Tuning a nanobody against a Schumannella barrel protein

The target is a stress-response A/B barrel domain-containing protein from Schumannella: MLRHVLIFTLKSDDPTEKAHQVAEIRAKLVGLMDVIPEIKRMDVPADSTGIPRNGDFAIDSDFDDAAGLQAYIDHPAHVEVAKFIGTLVASRAAIDFTL

The starting binder is a nanobody: QVQLQESGGGLVQAGGSLRLSCAASERTSYFPSMGWFRQGPGKEREFAAAIIFVGDITYYADSVKGRFTISRDNDKNTVYLQMNSLKPDDTAVYYCAARTQSYRGVPGSPSQYDYWGQGTQVTVSS

In silico complex, binder last:
């Protein structure tokens, strides 16, 4: 099992706009599980505290192995969702680790 | 917390058309998927149509393929079911449903859906 974790910061400074954007991002990412069988788990939590140095939301996901992760990354549906996310985010960081 | 309200049901002659609407109290873009189910007299609730919003992937029961079309309008927070070439066997209460999770396979099981409308009656006369 390979865990794929990202933390994102949104460009927007408006809390109401950020909540809307995270809700839409979550729906799109969770929806990928219906079209990309390699995704074994997809969670998209929002930051609950508002601490200024924290990111705004995360991707917390599982794949069987590196090949499964690569298939997800290259999948056309993921590419489109990643483009959408990219229009909204200022930064991202990622870590992948085995369980 | 999420409210779904169907409208557009009624009485129609066989061969006619009807468009059902489902208004959501939240933005429809907050759900991975929404769908329509129906329950005829003395029958169990059965799948009619669903849409997976990422990729706009649509699913239909065999009994409605080519006659029914599911679509959405994000600006109005509404999902539609366009029903053409209606038959008496299409007589049922039609339910809109939304799900917050993803399940593998066809999104046709009622247990996959977290929110349901109260239903709208469609009656097709011969």
């Amino acid at each position: 099992m390979l865990r794929h974790v990202l933390i994102f910061t949104l460009k927007s400074d408006d809390p109401t706009e950020k909540a809307h954007q995270v809700a839409e991002i979550r729906a799109k990412l969770v929806g990928l599980m219906d079209v990309i069988p390699e995704i074994k788990r997809m969670d998209v939590p929002a930051d609950s505290t508002g601490i200024p140095r924290n990111g705004d939301f995360a991707i917390d996901s599982d794949f069987d192995d590196a090949a499964g992760l690569q298939a997800y990354i290259d999948h056309p549906a993921h590419v489109e969702v990643a483009k959408f996310i990219g229009t909204l985010v200022a930064s991202r960081a990622a870590i992948d680790f085995t369980l | 917390q999420v409210q779904l309200q169907e409208s557009g049901g009624g009485l129609v002659q066989a061969g006619g058309s009807l468009r059902l609407s489902c208004a959501a109290s939240e933005r429809t873009s907050y759900f991975p998927s929404m769908g329509w189910f129906r329950q005829g007299p003395g029958k169990e609730r059965e799948f009619a149509a669903a849409i997976i919003f990422v990729g706009d992937i649509t699913y239909y029961a065999d009994s409605v393929k080519g006659r029914f079309t599911i679509s959405r309008d994000n600006d109005k927070n509404t999902v539609y079911l366009q029903m053409n070439s209606l038959k008496p066997d299409d007589t049922a209460v039609y339910y809109c449903a939304a799900r917050t999770q993803s399940y593998r396979g066809v999104p046709g099981s009622p247990s996959q859906y977290d929110y349901w409308g109260q239903g709208t009656q469609v009656t097709v006369s011969s």

The site runs along a largely helical stretch of the target, from His20 to Val35, and onto a nearby loop and strand. The binder meets it with three loops: CDR1 covers target residues from His20 to Val30, CDR2 lies over Gly31, Asp34 and Val35, and CDR3 makes mostly polar contacts from Arg26 to Ile39. Numbering is sequential along each chain, not by an antibody scheme. All structures and outcomes here are computed predictions, and none is measured in an experiment.

Does swapping the binder's arginine 27 to lysine and isoleucine 52 to phenylalanine leave its predicted affinity intact?

Prediction: No, affinity drops sharply. Lys27 gives up the arginine's contact with target His20, while Phe52 rests against target Asp34 as the isoleucine did. Shorter reach or added bulk could be responsible, but this round cannot separate them. The starting design stays.

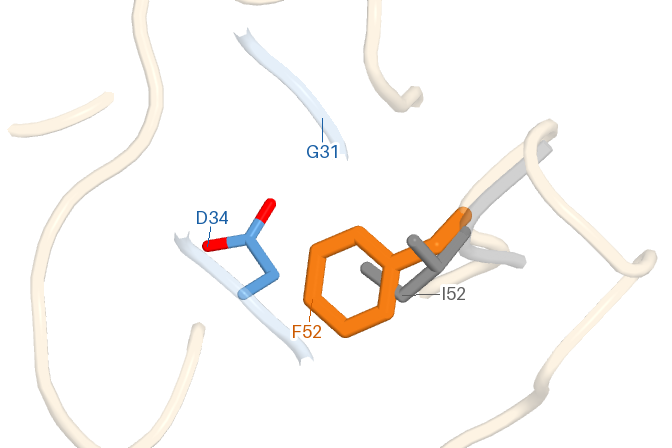
Isoleucine 52 to phenylalanine beside target Gly31 and Asp34, with the old side chain gray, the new one orange and target residues blue. In every panel, a dashed line is a polar contact in that particular model; the text goes by what most predictions agree on, which may be fewer bonds.

Is modelled binding worse or better with arginine 99 to glutamate?

Prediction: Far worse. The binder's Arg99 forms a salt bridge, a pairing of opposite charges, with target Asp34. The variant cannot be placed reliably, but repulsion between two acidic side chains is a likely cause. The swap is dropped.

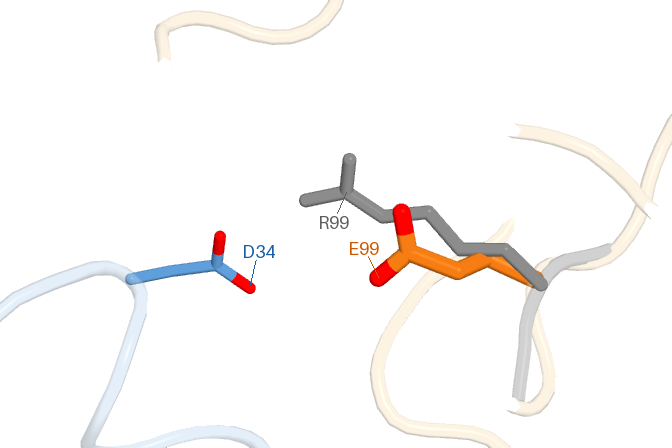
Arginine 99 to glutamate near target Asp34, with the variant laid onto the earlier design's pose.

Does isoleucine 57 to lysine improve complementarity with the target?

Prediction: No, binding is about the same. Both side chains lie against target Val35, so the carbon stem of lysine probably stands in for isoleucine. With nothing gained, the binder keeps Ile57.

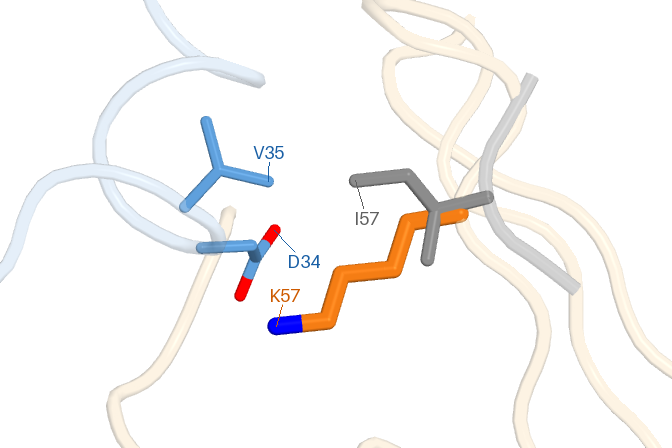
Isoleucine 57 to lysine beside target Asp34 and Val35.

True or false: proline 32 to glycine would cost the binder some predicted binding.

Prediction: True, much is lost. Pro32 in CDR1 nestles against target Ala27 and Val30, and the variant has no dependable position on the target. Glycine removes a nonpolar ring and loosens the backbone, either of which could hurt. Proline stays.

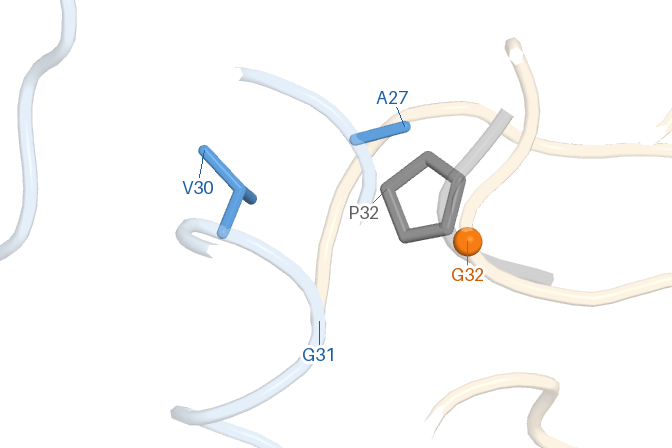
Proline 32 to glycine beside target Ala27, Val30 and Gly31.

Does glutamine 112 to arginine leave the expected affinity as it is?

Prediction: No, affinity actually increases. Gln112 in CDR3 has no lasting contact, whereas the longer, positive arginine makes a second salt bridge to target Asp34. That appears to outweigh the hydrogen bond that binder Ser102 loses to the same aspartate. This becomes the best design so far.

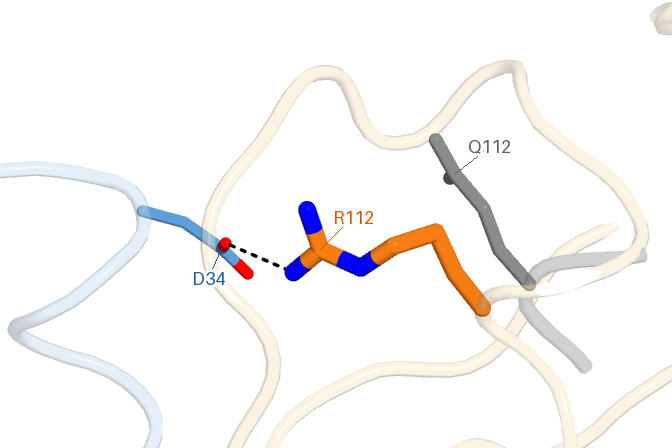
Glutamine 112 to arginine beside target Asp34.

Is computed binding worse or better with valine 54 to asparagine and serine 102 to glutamine?

Prediction: Far worse. Binder Val54 sits against target Gly31 and Leu32, while binder Ser102 touches target Val30 and hydrogen-bonds to the Met42 backbone. The variant's placement is uncertain. A polar group on a nonpolar patch could be the trouble, as could a longer side chain in a tight space. Neither swap is kept.

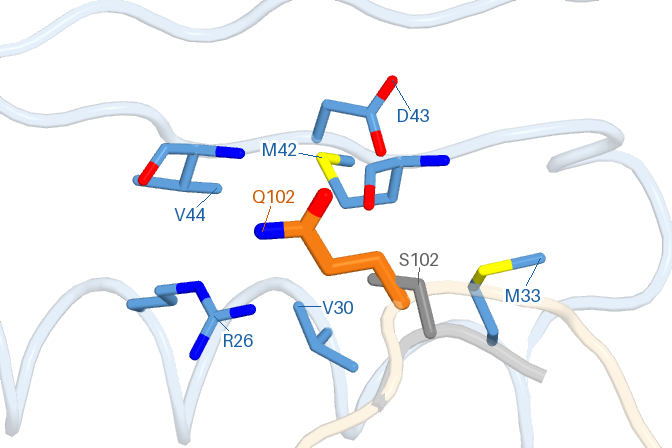
Serine 102 to glutamine among target Arg26, Val30, Met33, Met42, Asp43 and Val44.

Do serine 29 to valine and tyrosine 30 to isoleucine improve the fit at the interface?

Prediction: No, binding worsens greatly. In CDR1, Ser29 hydrogen-bonds to target Glu24, and Tyr30 bonds to target His20 while covering Ala23 and Glu24. The new side chains offer neither a hydroxyl nor a ring, which may be why no convincing arrangement emerges, though their separate effects are unknown. Both are discarded.

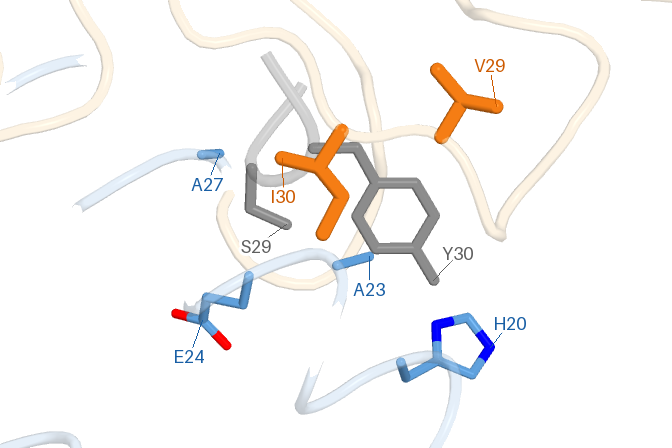
Serine 29 to valine and tyrosine 30 to isoleucine beside target His20, Ala23, Glu24 and Ala27.

True or false: serine 29 to histidine would weaken modelled binding.

Prediction: True, by a wide margin. The histidine still touches target Glu24 but makes no hydrogen bond to it. Elsewhere, binder Arg112 loses its salt bridge and Arg104 leaves target Pro37, although binder Val54 and Ser102 gain contacts. A larger residue here may shift how the whole nanobody sits. Ser29 stays.

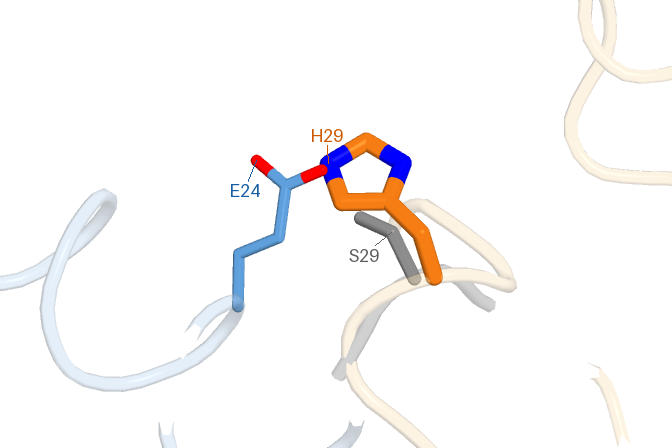
Serine 29 to histidine beside target Glu24.

Does arginine 27 to threonine leave predicted affinity intact?

Prediction: No, affinity drops. The arginine lies against target His20 and hydrogen-bonds to it, and the short threonine does neither. Binder Ser29 and Tyr30 also loosen their hold on target Glu24, and the Arg112 salt bridge goes, so the cost may be spread across the interface. The binder keeps Arg27.

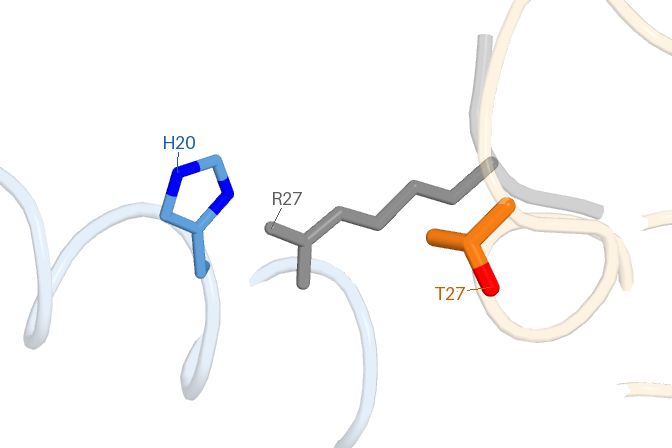
Arginine 27 to threonine near target His20.

Is expected binding worse or better with tyrosine 30 to glycine?

Prediction: Far worse. Where the tyrosine covers target His20, Ala23 and Glu24, glycine only grazes Ala23 and Ala27. The binder's Ser29 hydrogen bond and Arg112 salt bridge vanish too. The broad ring probably helps seat CDR1 on the helix, and it is retained.

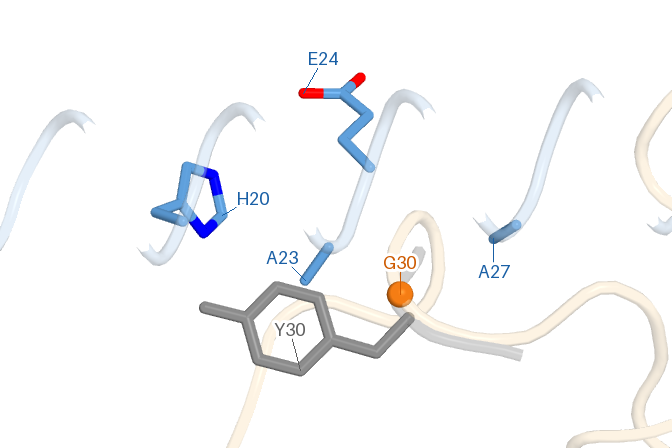
Tyrosine 30 to glycine beside target His20, Ala23, Glu24 and Ala27.

Does tyrosine 103 to arginine make the binder a better match for the target?

Prediction: Yes, binding improves. Tyr103 in CDR3 only brushes target Asp34, and the arginine has no consistent partner, so the contacts do not explain the gain. Arg103 joins Arg112 in the best design so far.

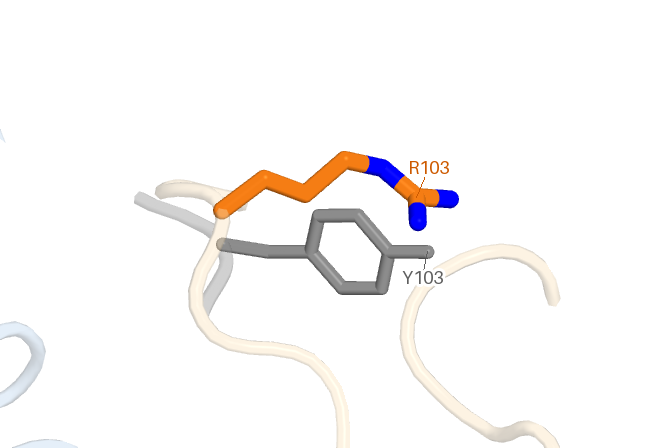
Tyrosine 103 to arginine, with no target residue close enough to draw.

True or false: arginine 99 to lysine would cost some computed binding.

Prediction: True, binding weakens. Lysine keeps the positive charge, but the salt bridge with target Asp34 dwindles to a glancing contact. Its shorter reach may suit this arrangement less well, although that does not make the bridge indispensable. The binder keeps Arg99.

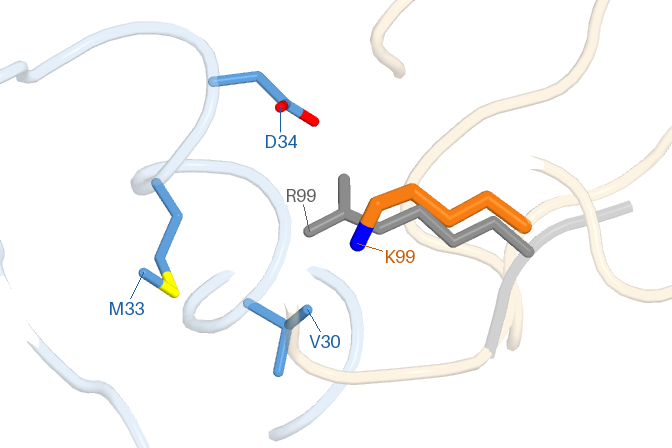
Arginine 99 to lysine beside target Val30, Met33 and Asp34.

Does serine 102 to arginine preserve the modelled affinity?

Prediction: No, affinity falls steeply. The serine now hydrogen-bonds to target Asp43. Arginine touches target Val30 and Asp43 without that bond and brings its positive charge close to target Arg26, which loses its backbone hydrogen bond with binder Thr100. Crowding and repulsion are both plausible, and serine stays.

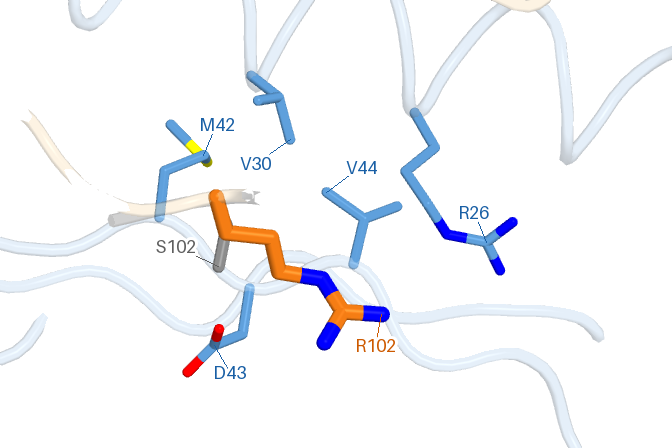
Serine 102 to arginine among target Arg26, Val30, Met42, Asp43 and Val44.

Is predicted binding worse or better with phenylalanine 31 to isoleucine and threonine 100 to valine?

Prediction: Better. Binder residue 31 still skims target Ala27, and Val100 keeps the backbone hydrogen bond to target Arg26, which needs no side-chain hydroxyl. Binder Arg104 gains contact with target Lys40, while binder Arg27 leaves target His20 and binder Ser29 loses its hydrogen bond. These shifts give no clear reason for the gain, and neither swap can be credited alone. Both carry forward.

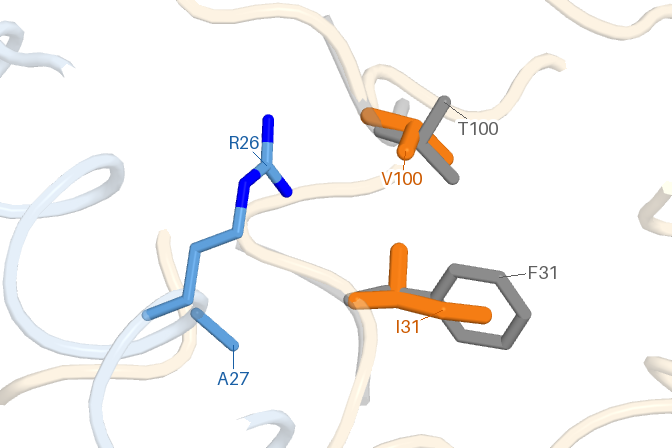
Phenylalanine 31 to isoleucine and threonine 100 to valine beside target Arg26 and Ala27.

Do isoleucine 31 to leucine and glycine 105 to arginine improve complementarity?

Prediction: No, binding becomes much worse. Leucine grazes target Ala27 just as isoleucine does, Arg105 loses the glycine's faint contact with target Asp34, and binder Arg112 gains some packing against that aspartate. Such small changes do not account for the loss. CDR3 may need glycine's flexibility, but the pair leaves that unsettled, and both swaps are dropped.

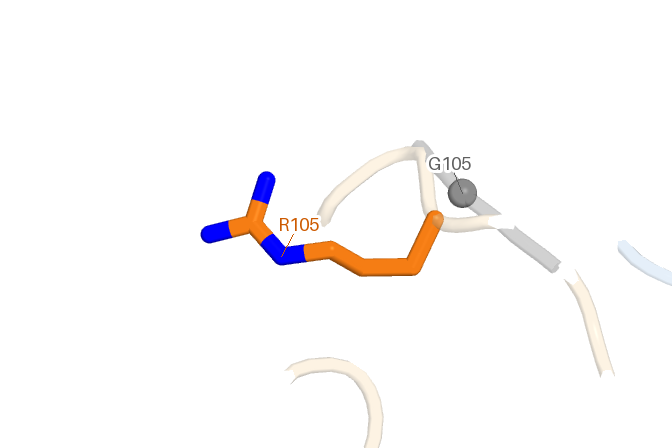
Glycine 105 to arginine, with no target residue near enough to show.

True or false: arginine 99 to serine together with arginine 104 to serine would cost some expected binding.

Prediction: False; binding is roughly retained. Ser99 gives up the salt bridge to target Asp34 and a hydrogen bond to the Val30 backbone, and binder Ser102 loses its bond to target Asp43. Meanwhile, Ser104 only brushes target Met33 and Lys40, removing a positive charge from beside that lysine. Relieved repulsion may offset the losses, though neither swap is tested alone. The best design so far stands.

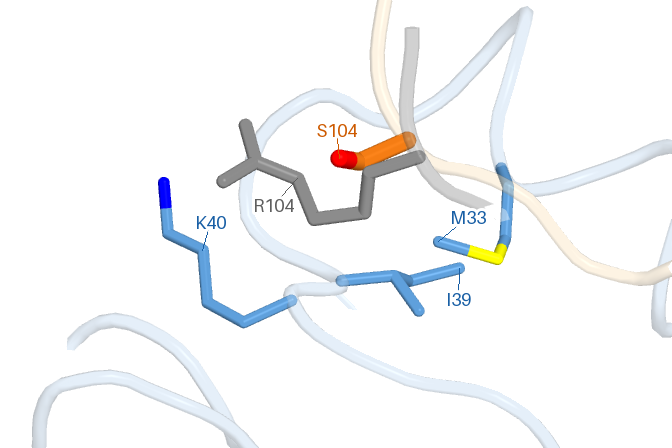
Arginine 104 to serine beside target Met33, Ile39 and Lys40.

The best design overall combines phenylalanine 31 to isoleucine, threonine 100 to valine, tyrosine 103 to arginine and glutamine 112 to arginine, and is predicted to bind far better than the start: QVQLQESGGGLVQAGGSLRLSCAASERTSYIPSMGWFRQGPGKEREFAAAIIFVGDITYYADSVKGRFTISRDNDKNTVYLQMNSLKPDDTAVYYCAARVQSRRGVPGSPSRYDYWGQGTQVTVSS

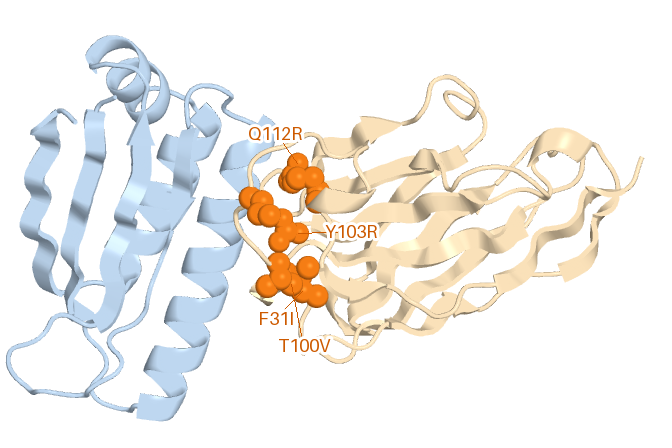
The final complex, with the target pale blue, the binder pale orange and side chains that differ from the start as orange spheres.

Along the target's helix, the predictions favor a binder with a small serine at 29, a broad tyrosine at 30 and proline at 32. Arginine at 27 fares better than threonine, although its contact is absent from the final design. In CDR2, nonpolar Ile52, Val54 and Ile57 cover the target from Lys28 to Val35, with lysine tolerated at 57.

In CDR3, the predictions favor arginine within reach of target Asp34, supplied by positions 99 and 112, along with a backbone hydrogen bond from 100 to target Arg26 and a compact serine at 102. Arginine at 103 helps for no visible reason, and Arg99 can be spared when it and Arg104 both become serine. They argue against glutamate or lysine at 99, bulk at 29 or 102, and glycine in place of the rings at 30 and 32.